The target is transketolase from Gammaproteobacteria.

Target sequence: MTPNMSTWRPCDQVESAIAWKYGVERQDGPTALILSRQNLAQQERTAEQLANVARGGYVLKDCAGQPELIFIATGSEVELAVAAWDKLTAEGVKARVVSMPSTDAFDKQDAAYRESVLPKAVTARVAVEAGIADYWFKYVGLNGAIVGMTTFGESAPAEQLFEEFGFTVDNVVAKAKALL

Starting minibinder sequence: DLKLLIKLFSKLFKIILKELKNFKGKEKTVDYKLKEGNLKLDIEIKLYRDDNNEPYAYIILKTKNGKKSFKARPFSYGPGNTYEEVFLIDYDN

All structures and outcomes here are computational predictions, judged at the binding interface, and none is measured.

What do the binder substitutions I6V, E54K and Y83S do? I6 rests against target Q13, V14 and A17, and E54 has no steady contact. Y83 touches target A158 and forms a backbone hydrogen bond with target R37.

Result: Predicted binding is about the same, so the starting sequence remains the working design. V6 keeps the same partners, and K54 stays off the interface. S83 loses target A158 but retains the backbone bond, which suggests the ring is dispensable.

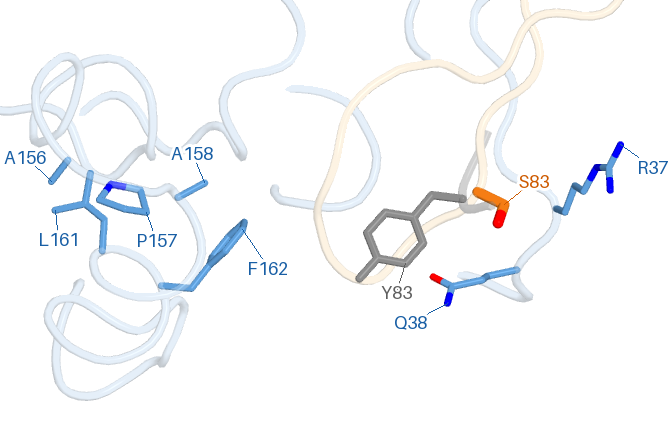
Y83S near target R37 and A158, with the old side chain gray, the new one orange and target residues blue. Here and below, any dashes link polar atoms that lie close in one sampled model; a bond that most other predictions lack is treated as absent in the text.

How does the binder respond to F9Y and T82D? F9, on the first helix, lies against target W20 and V24. T82, in a loop, has a backbone-mediated hydrogen bond with target R37.

Result: This variant is predicted to bind far better and becomes the working design. The binder repositions, Y9 adds target A17 and K21, and K3 and I6 reach target L50. D82 keeps the bond. Its negative charge may suit the nearby arginine, and tyrosine may suit a partly polar surface, but their contributions cannot be separated.

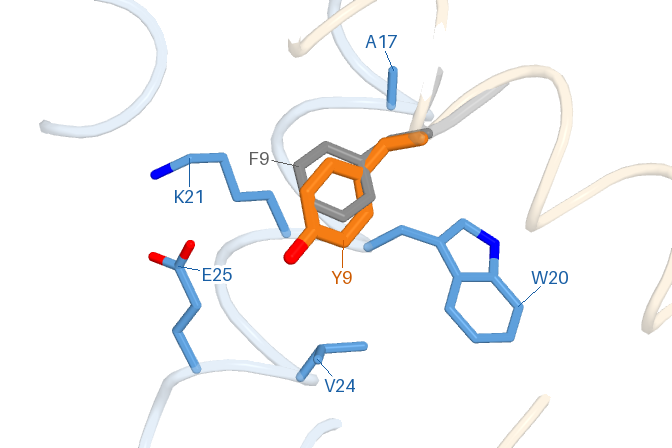
F9Y among target A17, W20, K21 and V24, with the old binder overlaid on the new pose.

What happens with I6T and N81H? I6 now sits against target V14, I18 and L50, while N81 only grazes target R37.

Result: Predicted binding is far worse, and both are dropped. The binder shifts, T6 touches only target Q13, and H81 skims target E154 and S155. Y9 also loses target A17 and K21. A small polar threonine is probably a poor match for the hydrophobic patch that isoleucine covers.

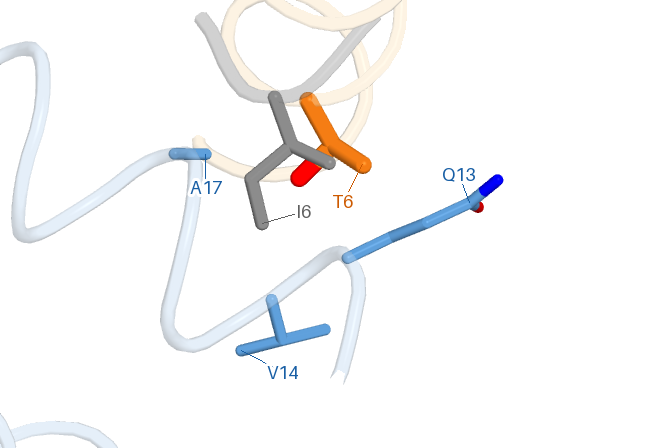
I6T near target Q13, V14 and A17, with the old binder overlaid on the new pose.

What follows from Y83L and E84W? Y83 bonds to the backbone of target R37. E84, on the strand that pairs with the target, forms a salt bridge with target R9, touches target I34 and also bonds to R37.

Result: The variant is predicted to bind worse and is set aside. In a shifted arrangement, L83 meets target I34 and W84 bonds to the backbone of target L35. Losing the salt bridge and the R37 bonds plausibly outweighs these gains.

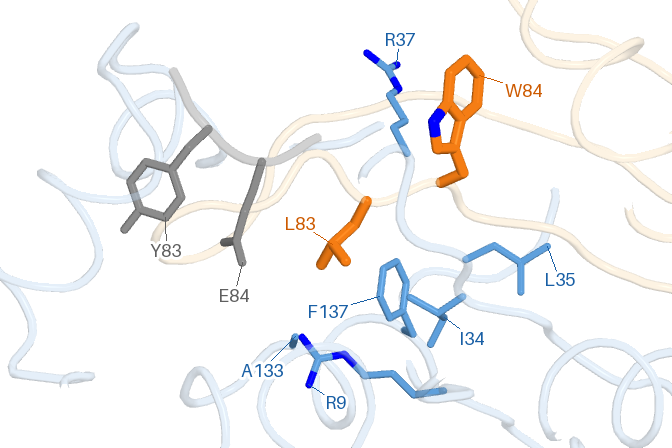
Y83L and E84W near target R9, I34, L35 and R37, with the old binder overlaid on the new pose.

How do I16K, N81V and D82K fare? I16 leans on target W20, N81 brushes target R37, and D82 hydrogen-bonds to that arginine.

Result: Together they are predicted to bind far worse, so the working design stands. The binder moves, K16 and V81 have no steady partners, and K82 trades the bond for contact with target A158. Removing hydrophobic cover from the tryptophan and placing positive charge near the arginine could both be costly.

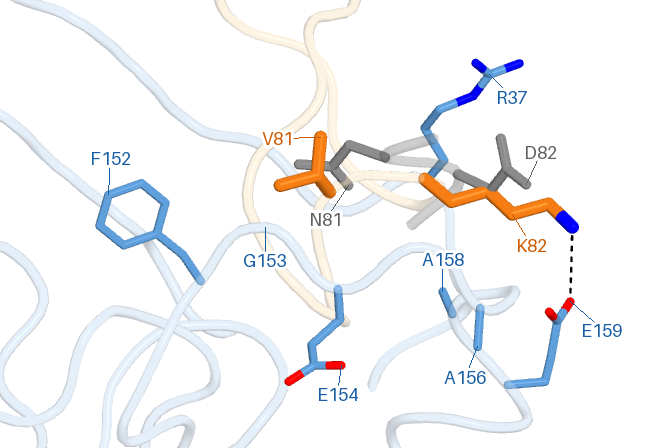
N81V and D82K near target R37, E154 and A158.

What is the effect of K68R, D82F and L88F? K68 touches target V24, D82 bonds to target R37, and L88 contacts target A32.

Result: The prediction is far worse binding, and none is kept. R68 gains hydrogen bonds to the backbone of target V24 and R26, and F88 adds target M5. F82 lies against target M149 and L161 instead of bonding to R37. That loss is a likely cause, though not an isolated one.

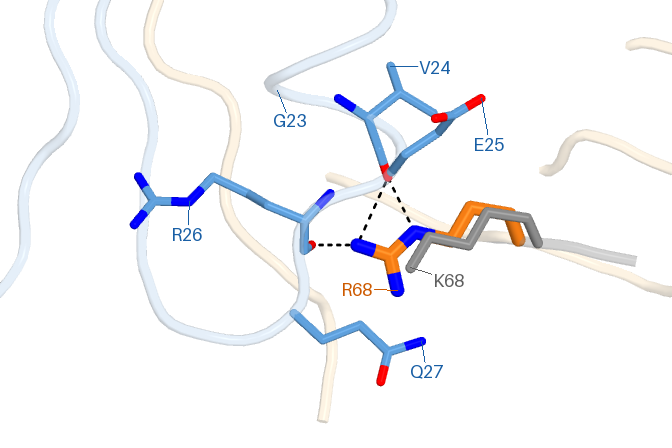
K68R beside target V24, E25 and R26.

What about Y83S paired with Y91P? Y83 makes its backbone bond with target R37, and Y91, near the binder's end, lies against target Q27 and G29.

Result: The pair is predicted to bind better and joins the working design. Both positions keep their partners, while E84 gains target L35 and L88 gains target M5. Shedding bulky rings may let the strand settle more closely. Y83S appeared earlier in a neutral variant of a different design, so neither substitution can take sole credit.

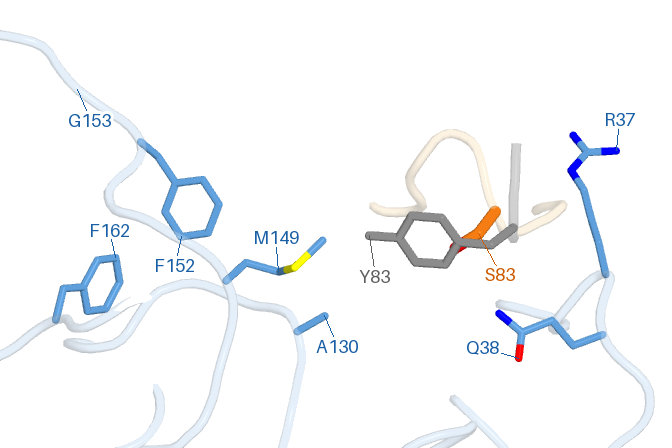
Y83S near target R37, Q38, M149 and F162.

What comes of I16V, L39V and E85W? I16 touches target W20, and L39 has no steady contact. E85 bonds to the backbone of target L35 and forms a salt bridge with target R37.

Result: Predicted binding hardly changes, and the variant is not adopted. V16 still reaches target W20, and V39 remains off the interface. W85 keeps the backbone bond and lies against target L35 and R37, so added packing may offset the lost salt bridge.

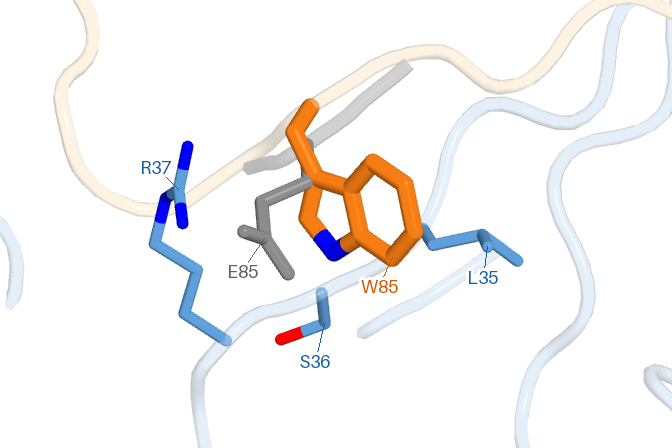
E85W beside target L35, S36 and R37.

What do K40T and N81D do? Neither K40 nor N81 has a steady target contact in the working design.

Result: The variant is predicted to bind about as well and is not carried forward. T40 finds no partner and D81 merely grazes target A158, consistent with both lying outside the main interface.

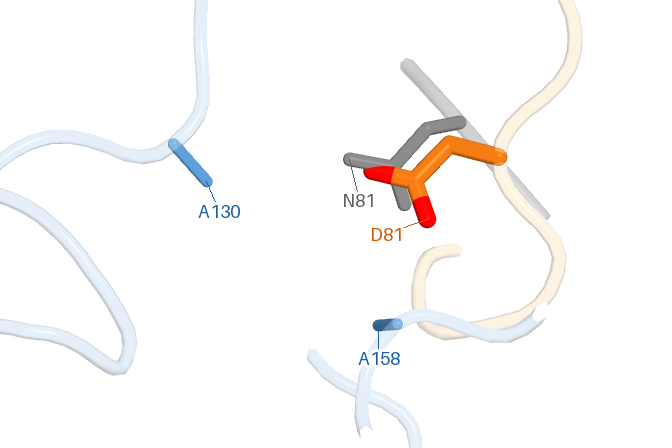
N81D near target A130 and A158.

How does the binder take S83T, E84Q and L88Y? S83 bonds to the backbone of target R37. E84 forms the salt bridge with target R9 and touches target I34 and L35, while L88 contacts target M5, P30 and A32.

Result: Binding is predicted to be worse, leaving the working design unchanged. T83 keeps its bond, and Y88 loses target P30. Q84 retains target I34 and bonds to target R37, but lacks the salt bridge. Since glutamine resembles glutamate in size, the missing charge is a reasonable suspect.

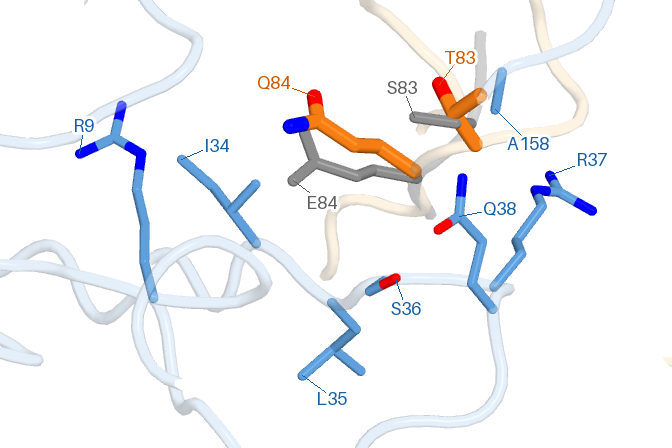
S83T and E84Q near target R9, I34 and R37.

What happens when Y9L accompanies E85W? Y9 spans target A17, K21 and V24. E85 has its backbone bond with target L35 and salt bridge with target R37.

Result: This combination is predicted to bind far worse and is discarded. L9 no longer reaches target V24, while W85 keeps the backbone bond without the salt bridge. E85W was tolerated in other company, which points toward Y9L. Leucine may cover this surface less well than a broad ring.

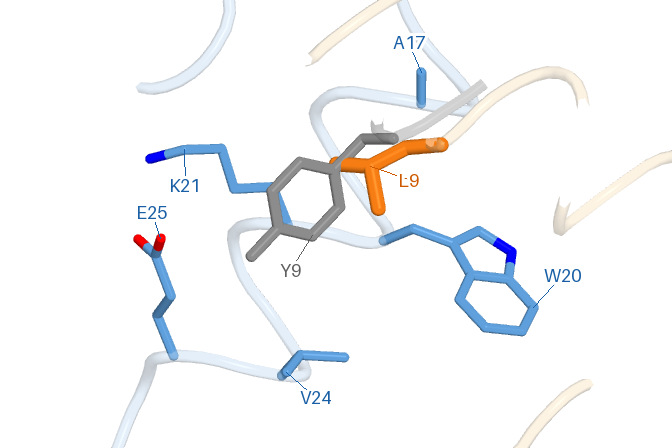
Y9L among target A17, W20, K21 and V24.

Where do L2N and E85Q lead? L2 rests on target L50 and A51, and E85 pairs its charge with target R37.

Result: They lead to worse predicted binding, and neither stays. Polar N2 makes only glancing contact with the hydrophobic pair. Q85 keeps the backbone bond with target L35 but replaces the salt bridge with a hydrogen bond. Either could contribute, since glutamine lacks both glutamate's charge and tryptophan's broad surface.

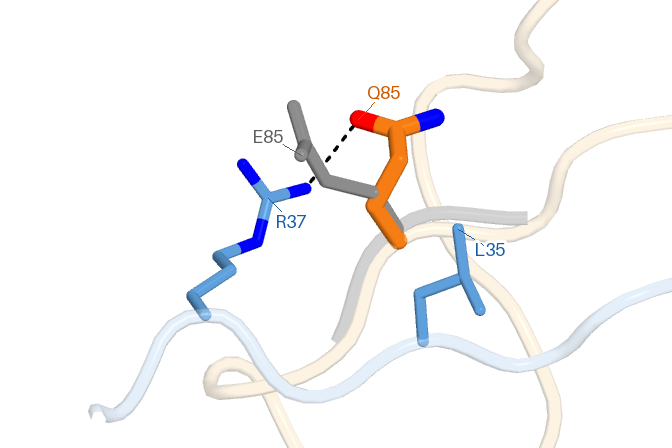
E85Q beside target L35 and R37.

What is the effect of L5H and V86I? L5 lies along target K21, and V86 touches target I34.

Result: Predicted binding stays roughly level, so the working design is retained. H5 keeps its partner. As the binder shifts, I86 leaves target I34 for target L35 and R37, bonding to the L35 backbone. Gains and losses appear to balance.

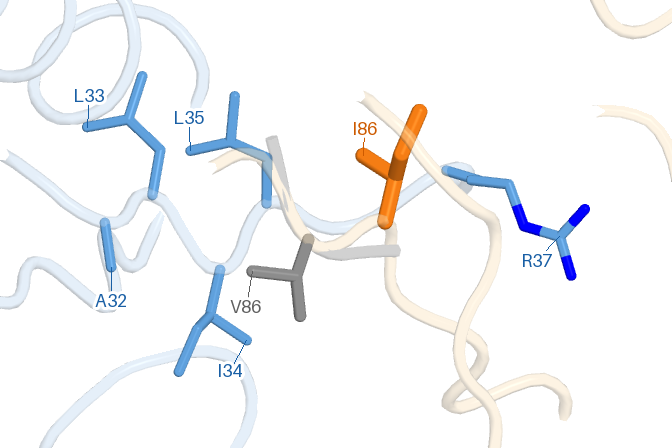
V86I near target L33, I34, L35 and R37.

How do L2I, L12F and I16V fare on the first helix? L2 contacts target L50 and A51, L12 has no steady partner, and I16 touches target W20.

Result: The variant is predicted to bind better and becomes the working design. I2 keeps only target L50, and V16 keeps target W20. F12 reaches target W20 and V24, and binder F70 and F87 also gain W20. A fuller aromatic cluster around the tryptophan is a plausible explanation, although L12F is never tested alone.

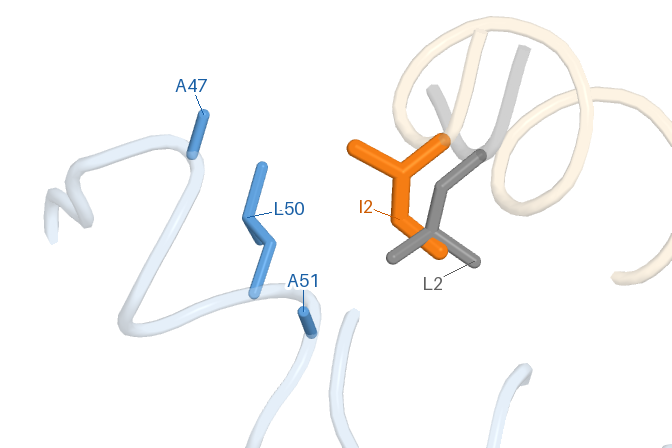
L2I near target A47, L50 and A51.

What do L5P and D82A do? L5 lies against target K21, and D82 hydrogen-bonds to target R37.

Result: Worse binding is predicted, and both are rejected. P5 has no steady contact, and A82 only brushes the arginine. Binder I2 and K3 lose target L50, and I6 loses target V14. Proline may disturb the start of the helix, adding to the cost of the lost bond.

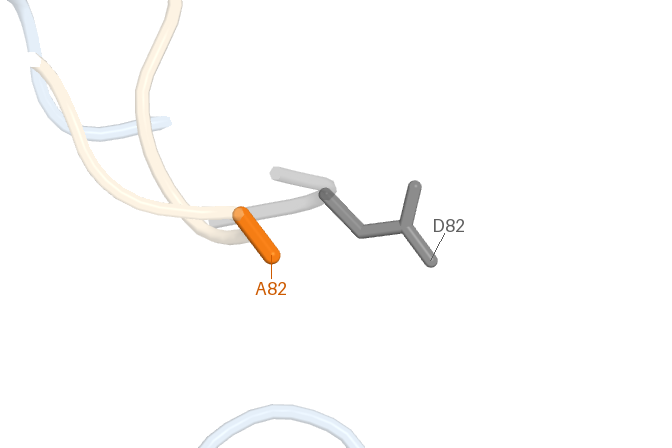
D82A, with no target residue close enough to be drawn.

The best design overall carries L2I, F9Y, L12F, I16V, T82D, Y83S and Y91P. It is predicted to bind far better than the start, with a confidently modelled interface.

Final sequence: DIKLLIKLYSKFFKIVLKELKNFKGKEKTVDYKLKEGNLKLDIEIKLYRDDNNEPYAYIILKTKNGKKSFKARPFSYGPGNDSEEVFLIDPDN

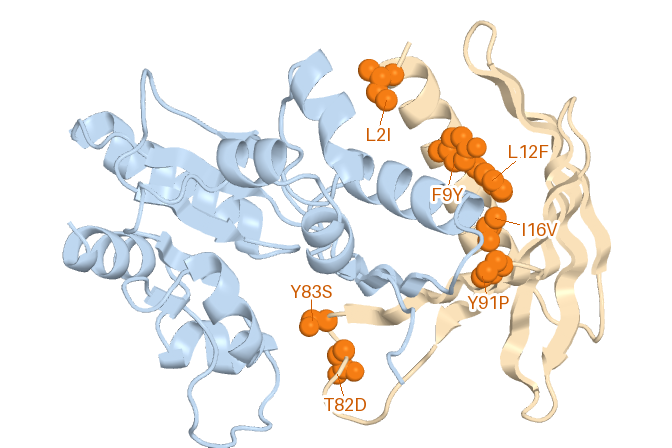
The final complex, with the target pale blue, the binder pale orange and side chains that differ from the start as orange spheres.

The predictions favor a binder that combines hydrophobic cover with strand pairing. Around target W20, K21 and V24, they favor aromatic side chains at binder 9, 12, 13, 70 and 87, supported by aliphatic ones at 16 and 89. Binder 2 and 6 suit leucine or isoleucine near target V14, I18 and L50.

Binder 85, 87 and 89 pair through their backbones with target L35, L33 and T31, and compact residues suffice at binder 83 and 91. Near target R9 and R37, the predictions favor aspartate at binder 82 and glutamate at 84 and 85, although 85 can accept tryptophan in one combination.

Although each was tried alongside other substitutions, the predictions argue against polar residues at binder 2, 6 or 16, proline at 5, leucine at 9, losing the charge at 84, and any replacement at 82 that gives up the bond to target R37.